The target is a bacterial VOC domain-containing protein, possibly a single domain of it. The binder, a 77-residue minibinder, meets it at a site made of helices, strands and their neighbouring loops. All structures and changes in binding here come from computation, not from measurement.

Target sequence: MNEITQSWSLKMTAPLEPGIVCNDIERMLGFYVGVLGLNLVADADTTPEMSRRFGATPYGYRIVRLQTPYGERIKLVRPNRQPPKPNPVPEWIYERHGLAYLTFVIEGISGVAQHLKEHGVKLISDEPIEVRKGVFALYSLDPEGNYVEFVEYPDIASYRPDLVK

Starting binder: KPLVDLFRDKLDEIDAGTADPDAQIDAFLGHFRSEEDFARFLREFYASYFFSGDSTPEGRAVFRAFQRRAFEFFRRR

A model of the two together, with the target as the first chain:
Amino acid sequence: MNEITQSWSLKMTAPLEPGIVCNDIERMLGFYVGVLGLNLVADADTTPEMSRRFGATPYGYRIVRLQTPYGERIKLVRPNRQPPKPNPVPEWIYERHGLAYLTFVIEGISGVAQHLKEHGVKLISDEPIEVRKGVFALYSLDPEGNYVEFVEYPDIASYRPDLVK
Amino acid sequence: KPLVDLFRDKLDEIDAGTADPDAQIDAFLGHFRSEEDFARFLREFYASYFFSGDSTPEGRAVFRAFQRRAFEFFRRR
Repeated sequence: MNEITQSWSLKMTAPLEPGIVCNDIERMLGFYVGVLGLNLVADADTTPEMSRRFGATPYGYRIVRLQTPYGERIKLVRPNRQPPKPNPVPEWIYERHGLAYLTFVIEGISGVAQHLKEHGVKLISDEPIEVRKGVFALYSLDPEGNYVEFVEYPDIASYRPDLVK
Repeated sequence: KPLVDLFRDKLDEIDAGTADPDAQIDAFLGHFRSEEDFARFLREFYASYFFSGDSTPEGRAVFRAFQRRAFEFFRRR
């Protein structure tokens, strides 16, 4: 009888970094850098040879790294040859399988809503929705139809005591 | 005139063939007193030029070259 092997765990050294494949990376940068204020920290090209080794695309790509105030990074990727049409944007957020949305946990959600409206960003509701007592949420779309959620908690320390201190 | 409008005027001059792109970029970098000034300009320019959808392929290429040179400029200071 074989005993259970010693357990393994993933040893992360930085926060998770989602990647988004873009049709129009400049307009996407306009949203994430220009409207949301994320910091552009790197902008590089990857050769077709290296790109093929990763299984990413046969043609190479541009990748731009954006960083949040908490140090998380989002990667925007433009393949050097665009794939066929992007996935349709569903009428309802949870009616498309796969990676569905990003959430920014913030303060001042009414000001965020106003800021997004002033820039012509599509909002799912005209104002933040109270989803639980004191917790407000707001969904928007980026220029390519990816859902971006903003959430304000009344007491962040109660929700994420691990981030206090 | 805000720095964003000034840079867009420089792009128009470059597109019209009336200005040297390298000289325009170097002169424009002199308007920034700090990396924070540059970061604020960058956010404002991305919001106005790229998000609005009025960017051109030529303007995008010139701005990408400017951005690379600006990062080198501020990392040395």

Every change is in the binder, and each variant is built on, and compared with, the best design so far.

What happens with p.Phe50Val and p.Arg60Glu? Both original residues touch target Glu26, and Arg60 forms a salt bridge with target Asp24.

Prediction: The variant ranks far worse. No reliable pose emerges, so contacts cannot explain why.

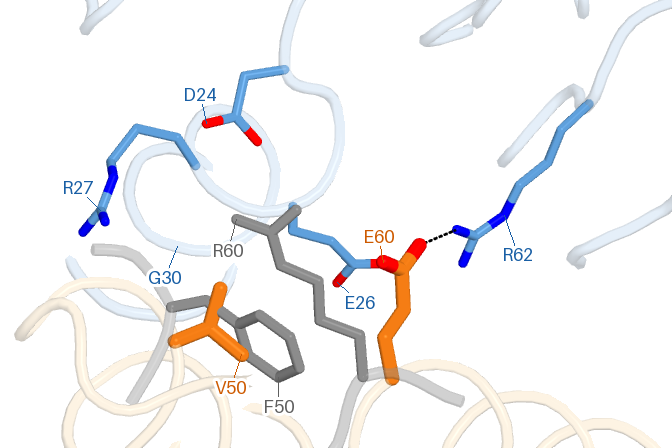
p.Phe50Val and p.Arg60Glu near target Asp24, Glu26 and Arg27, with old side chains gray, new ones orange and target residues blue. The close-ups each come from a single predicted structure, whose polar contacts are dashed; the text goes by what most predictions agree on, which may be fewer bonds.

How do p.Arg60Met and p.Arg75Glu fare? Arg60 pairs with target Asp24, while Arg75 grazes target Val41.

Prediction: The modelled interface deteriorates. Met60 still touches target Glu26 but cannot form a salt bridge, and Glu75 finds no steady partner. The lost charge pair may matter in this design.

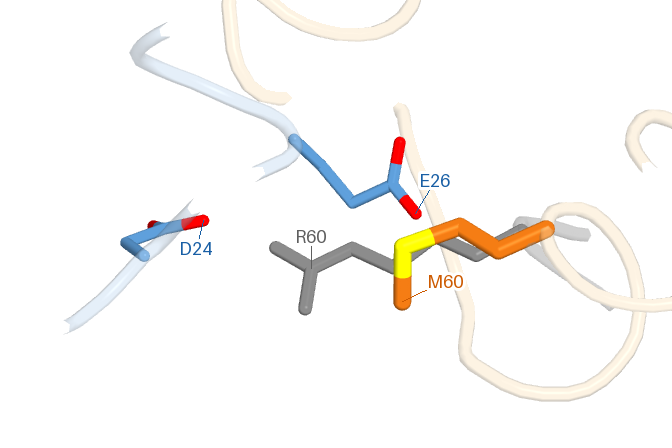
p.Arg60Met beside target Asp24 and Glu26.

What about p.Phe50Tyr, p.Phe51Arg, p.Gly53Lys and p.Phe71Trp? Phe51 occupies a largely nonpolar target patch of Gly30, Phe31, Val35, His119, Val121 and Pro143. Phe50, Gly53 and Phe71 touch target Glu26, Arg27 (faintly) and Leu40, respectively.

Prediction: This ranks worse. Tyr50 takes over the patch, Arg51 and Lys53 lack steady contacts, and Trp71 spreads along target residues 40–43. The patch seems to prefer a ring to a charge, even if the binder must shift.

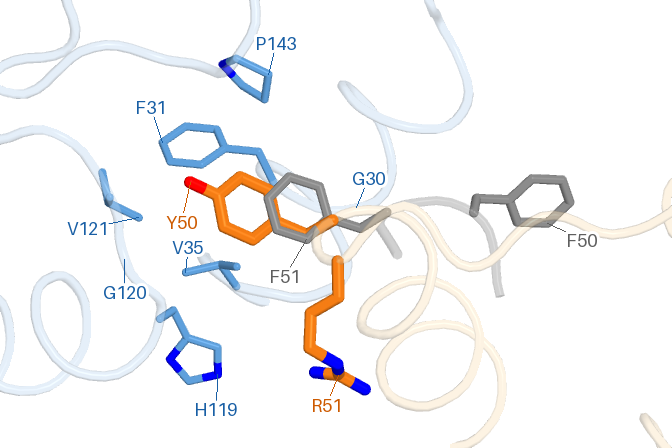
p.Phe50Tyr and p.Phe51Arg near target Phe31, Val35 and His119, with the old binder laid onto the new pose.

What follows from p.Tyr46Phe with p.Arg60Met? Tyr46 lies against target Leu29, Gly30, Val33 and Leu40, and Arg60 bridges to target Asp24.

Prediction: The ranking is far worse, with no dependable pose. Losing the hydroxyl could contribute, but it is not tested alone.

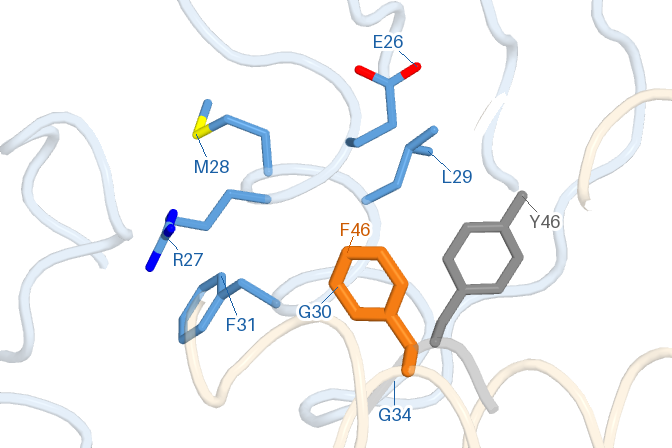
p.Tyr46Phe near target Leu29 and Gly30, with the variant laid onto the earlier pose.

How does the binder respond to p.Asp37Glu, p.Phe51Tyr and p.Phe71Leu? Asp37 has no steady partner, Phe51 fills the nonpolar patch, and Phe71 touches target Leu40.

Prediction: The modelled interface improves, and all three changes carry forward. Tyr51 keeps the patch and adds a backbone hydrogen bond with target Arg27. Glu37 stays free and Leu71 only brushes target Leu40, but binder Arg64 and Arg68 gain contacts with target Asp43. These added contacts may account for the gain.

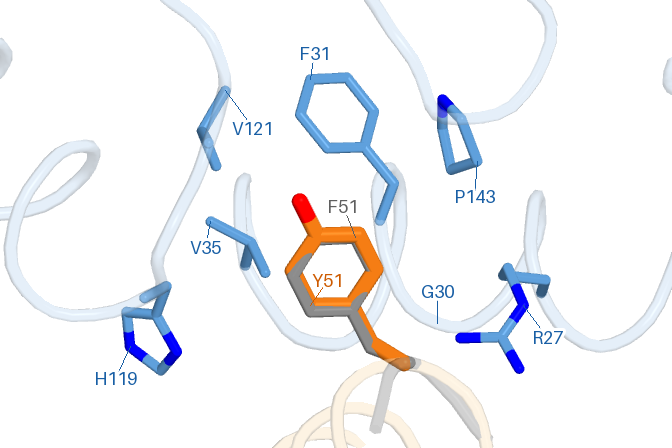
p.Phe51Tyr among target Arg27, Phe31, Val35 and His119.

What comes of p.Leu42Phe, p.Arg64Met, p.Arg68Tyr and p.Arg75Leu? Arg64 forms salt bridges with target Asp43 and Asp45, and Arg68 contacts both. Leu42 and Arg75 graze target Val33 and Val41, respectively.

Prediction: The variant ranks far worse and has no trustworthy pose. Removing both positive partners of the aspartates is a plausible cause.

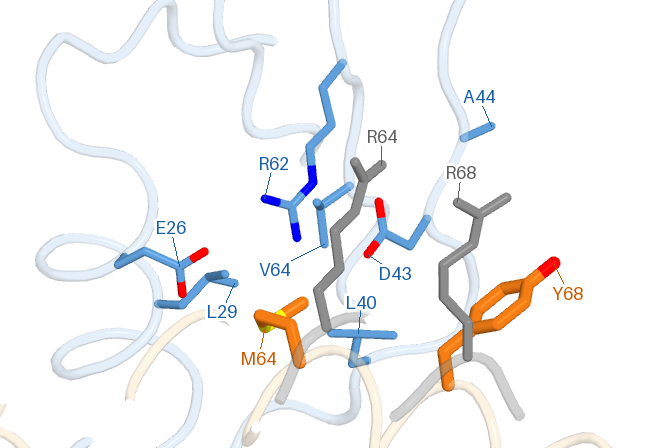
p.Arg64Met and p.Arg68Tyr near target Asp43 and Arg62.

What do p.Glu37Asp, p.Tyr51Phe, p.Gln67Arg and p.Phe73Arg do? Tyr51 holds the patch, and Gln67 touches target Leu40 and hydrogen-bonds to target Asp43. The other two have no steady contacts.

Prediction: The modelled interface deteriorates sharply. Phe51 keeps the patch but loses the bond with target Arg27. Arg67 pairs with target Asp43 yet sits near target Arg62, where repulsion may offset the new bridge.

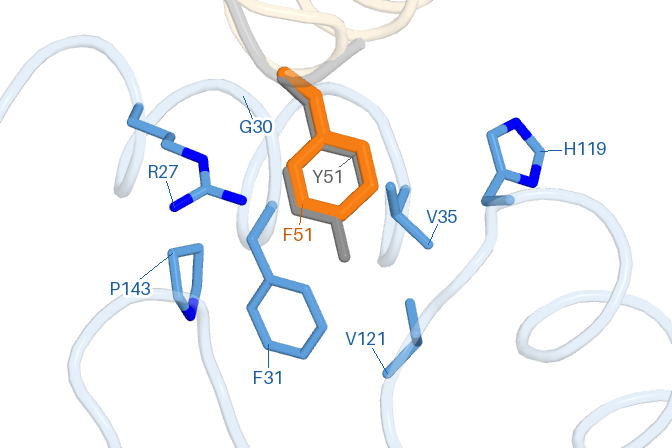
p.Tyr51Phe among target Arg27, Phe31, Val35 and His119.

And p.Asp26Glu, p.Arg60Glu and p.Gln67Asn? Binder Asp26 has no steady partner, Arg60 now touches only target Glu26, and Gln67 meets target Leu40 and Asp43.

Prediction: This ranks far worse. The shorter Asn67 loses the hydrogen bond and scarcely reaches target Leu40, while Glu60 brings a like charge to target Glu26. Neither effect is isolated.

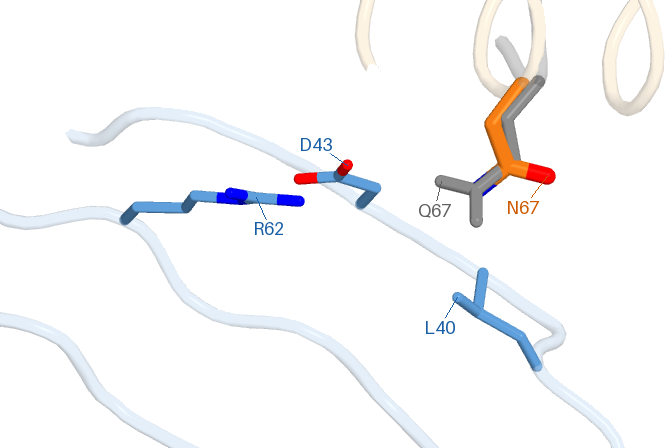
p.Gln67Asn near target Leu40, Asp43 and Arg62.

Where do p.Tyr51Asn and p.Arg75Met lead? Tyr51 covers the patch, and Arg75 skims target Val41.

Prediction: They lead to a worse ranking. Met75 still skims Val41, but Asn51 only grazes target His119, and binder Phe50 moves onto part of the patch. Asparagine is probably too small and polar to replace the ring.

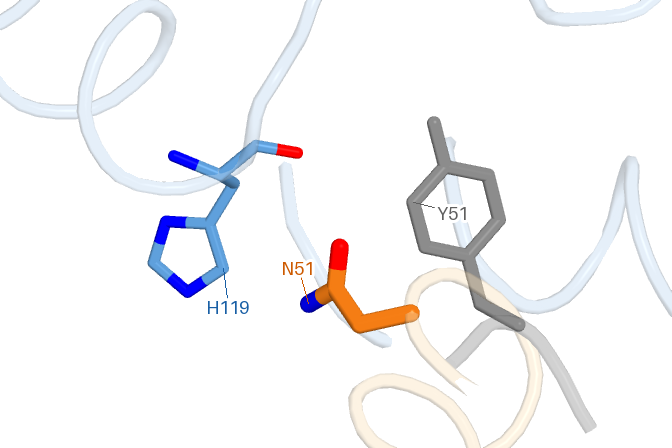
p.Tyr51Asn beside target His119, with the old binder laid onto the new pose.

What about p.Phe50Tyr with p.Tyr51His? Phe50 rests on target Glu26, and Tyr51 on the patch.

Prediction: The modelled interface deteriorates. His51 contacts only target His119, with a hydrogen bond, while Tyr50 takes the patch and binder Tyr46 loses target Gly30. This shifted arrangement appears to fit less well.

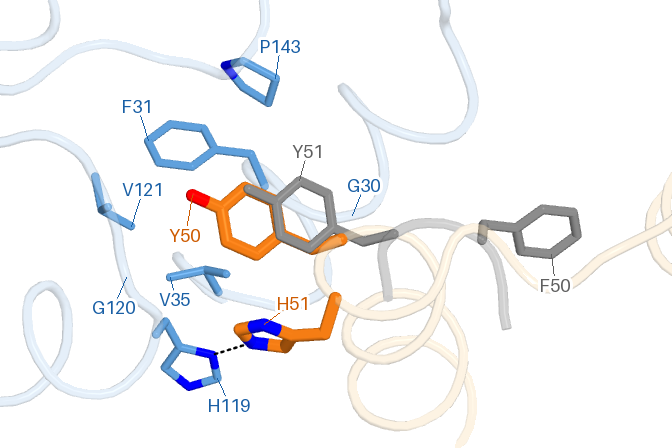
p.Phe50Tyr and p.Tyr51His near target Phe31, Val35 and His119, with the old binder laid onto the new pose.

How do p.Arg64Asp and p.Arg68Lys fare? Both arginines engage target Asp43 and Asp45, and Arg64 also lies against target Arg62.

Prediction: The pair ranks far worse. Asp64 bridges to target Arg62 but faces the like charge of Asp43, and Lys68 keeps only the Asp45 bridge. Serving the two aspartates seems to matter more than pairing with that arginine.

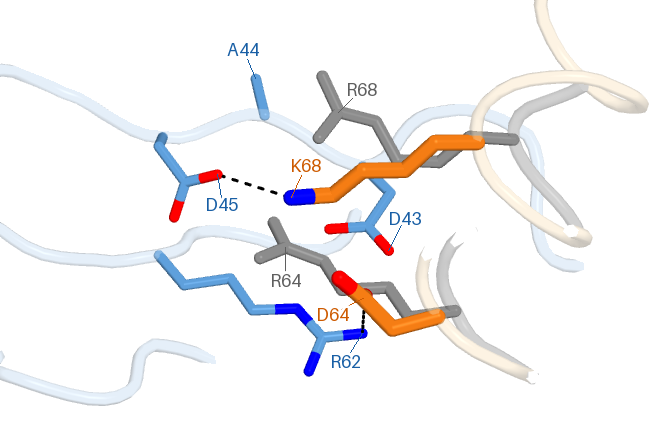
p.Arg64Asp and p.Arg68Lys near target Asp43, Asp45 and Arg62.

What results from p.Tyr46Phe, p.Gly53Ala, p.Arg60Gln and p.Gln67Arg? On the target, Tyr46 covers Leu29, Gly30, Val33 and Leu40, Gly53 grazes Arg27, Arg60 touches Glu26, and Gln67 meets Leu40 and Asp43.

Prediction: The variant ranks worse. The first three positions keep their contacts. Arg67 bridges to target Asp43, near target Arg62, while binder Arg68 loses its hold on Asp43, suggesting that the binder's arginines compete.

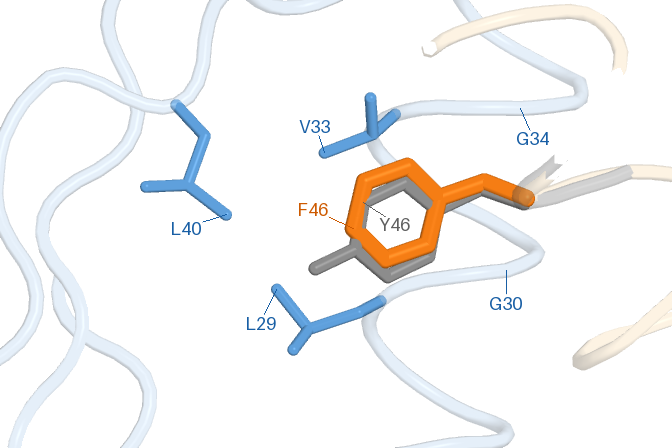
p.Tyr46Phe against target Leu29, Gly30, Val33 and Leu40.

What is the effect of p.Phe50Gln, p.Gly53Glu and p.Arg60Tyr? Phe50 and Arg60 touch target Glu26, and Gly53 brushes target Arg27.

Prediction: The modelled interface deteriorates. Glu53 bridges to target Arg78 and Tyr60 hydrogen-bonds to target Glu26 and Arg62, but Gln50 loses contact. Binder Tyr46 and Tyr51 both leave target Gly30, so the polar gains may cost central packing.

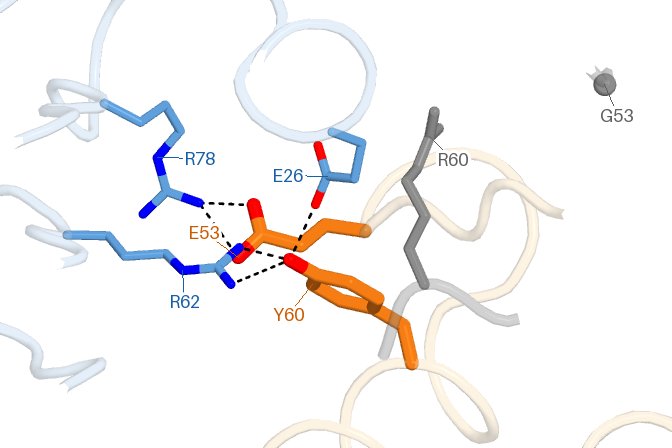
p.Arg60Tyr and p.Gly53Glu near target Glu26, Arg62 and Arg78.

What about p.Leu42Ala, p.Arg43Lys, p.Arg64Gly and p.Gln67Arg? Leu42 grazes target Val33, and Arg43 touches target Val33 and Gly37. Arg64 bridges to both target aspartates, and Gln67 bonds to Asp43.

Prediction: This ranks far worse. Ala42 loses contact, though Lys43 adds hydrogen bonds to target Gly37 and Asn39, and Arg67 bridges to target Glu26 and Asp43. These gains apparently cannot replace the bridges lost with Gly64, a residue that may also loosen the helix.

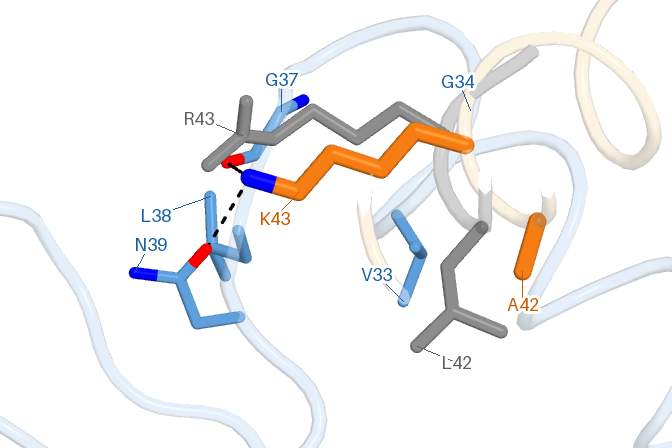
p.Arg43Lys and p.Leu42Ala near target Val33, Gly37 and Asn39.

How do p.Ala39Ile, p.Leu42Arg, p.Phe50Val and p.Arg60Glu fare together? Ala39 has no steady partner, Leu42 grazes target Val33, and the other two touch target Glu26.

Prediction: The variant ranks better and becomes the best design so far. Ile39 rests on target Asn39, and Arg42 hydrogen-bonds to that residue and the target Leu40 backbone. Binder Arg43 gains bonds to the backbone of target Gly34 and Val35. Val50 adds a backbone bond with target Arg27, while Glu60 sits by the like-charged target Glu26. Since Val50 and Glu60 fared badly in the starting design, the gain may come from positions 39 and 42, although the background also differs.

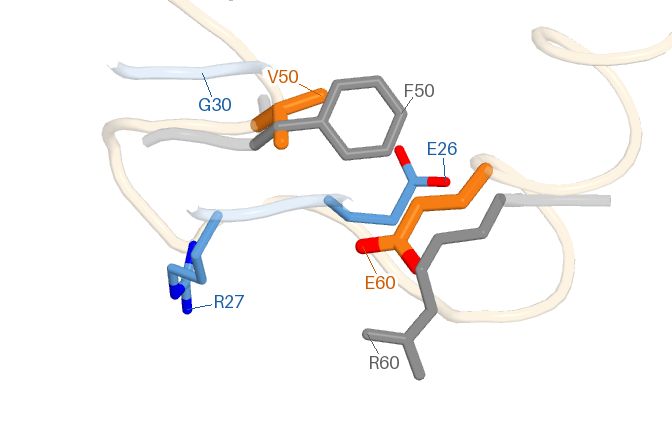
p.Phe50Val and p.Arg60Glu near target Glu26, Arg27 and Gly30.

What happens with p.Phe66Leu and p.Leu71Phe? Phe66 has no steady target contact, and Leu71 now lies on target Val41 and Ala42.

Prediction: The modelled interface improves, and both changes are kept. Phe71 also reaches target Leu40, which binder Tyr46 regains after losing it in the previous variant, though a few contacts elsewhere lapse. The larger ring probably covers this strand better, but Leu66 could help indirectly.

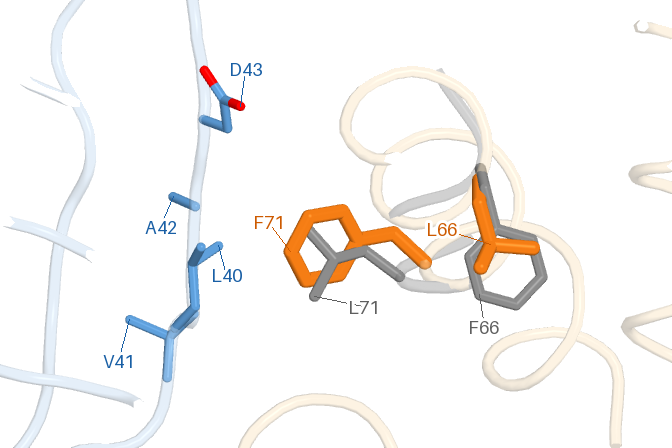
p.Leu71Phe and p.Phe66Leu with target Leu40, Val41, Ala42 and Asp43.

What follows from p.Ile39Ala, p.Val50Phe, p.Tyr51Leu and p.Phe71Leu? In order, the old residues touch the target's Asn39, Glu26, nonpolar patch and residues 40–42.

Prediction: The ranking is far worse. Phe50 and Leu71 keep those partners, but Ala39 hardly reaches target Asn39. Leu51 makes a backbone bond with target Arg27 yet retains only Gly30 of the patch, and that lost coverage is the likeliest cause.

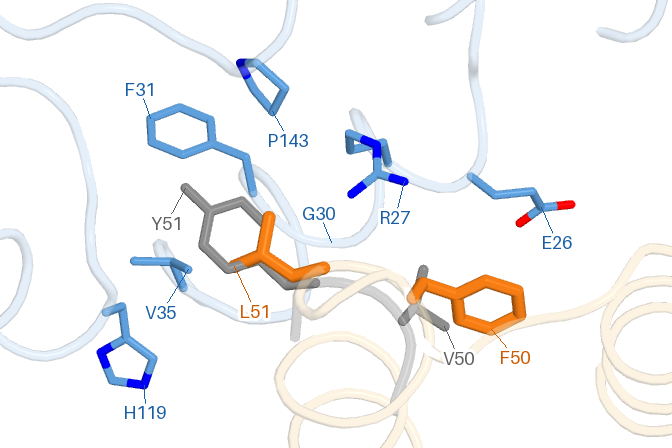
p.Tyr51Leu and p.Val50Phe near target Glu26, Gly30, Phe31 and His119.

How does the design respond to p.Tyr46Gln and p.Gln67Tyr? Tyr46 spans target Leu29, Gly30, Val33 and Leu40, while Gln67 now only brushes Leu40.

Prediction: The modelled interface deteriorates greatly. Gln46 keeps only target Leu29 and Val33. Tyr67 hydrogen-bonds to target Asp43 and Arg62, but binder Arg64 loses both aspartate bridges. Thinner packing and the disturbed bridges probably both contribute.

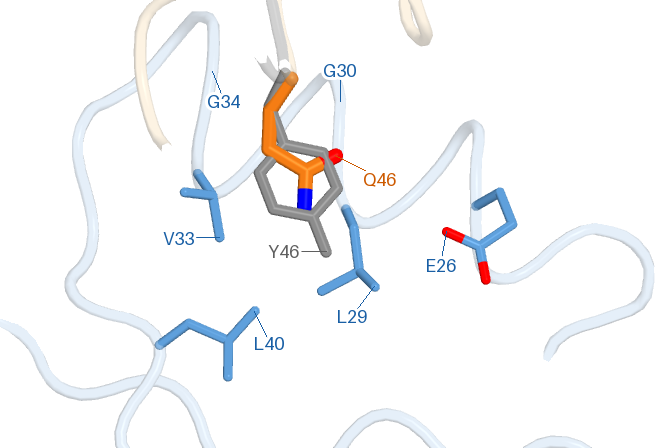
p.Tyr46Gln near target Leu29, Gly30, Val33 and Leu40.

The best design overall carries p.Asp37Glu, p.Ala39Ile, p.Leu42Arg, p.Phe50Val, p.Phe51Tyr, p.Arg60Glu and p.Phe66Leu, with Phe71 restored. It ranks far better than the start, and its interface is predicted with confidence.

Final binder: KPLVDLFRDKLDEIDAGTADPDAQIDAFLGHFRSEEEFIRFRREFYASYVYSGDSTPEGEAVFRALQRRAFEFFRRR

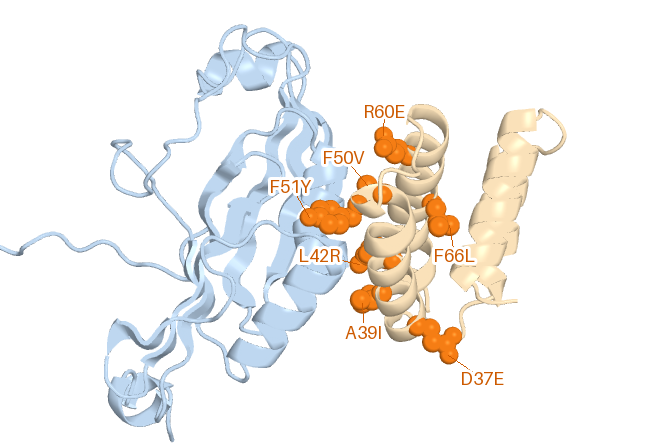
The final complex, with the target pale blue, the binder pale orange and side chains that differ from the start as orange spheres.

What does this target want from a binder? The predictions favor three aromatic anchors: Tyr51 on the patch around target Phe31, Val35 and His119, Tyr46 on target Leu29, Gly30, Val33 and Leu40, and Phe71 along target residues 40–42. They favor arginines at binder positions 64 and 68 for target Asp43 and Asp45. Binder Arg42 and Arg43 supply hydrogen bonds to the target backbone, with Ile39 alongside on target Asn39. The best choices at binder positions 50 and 60 seem to depend on the surrounding design.

The predictions disfavor smaller or charged residues at binder position 51, giving up Tyr46 or Arg64, and putting Arg67 beside target Arg62. Extra polar contacts do not appear to repay lost aromatic packing. Because every variant combines changes, these preferences remain inferences.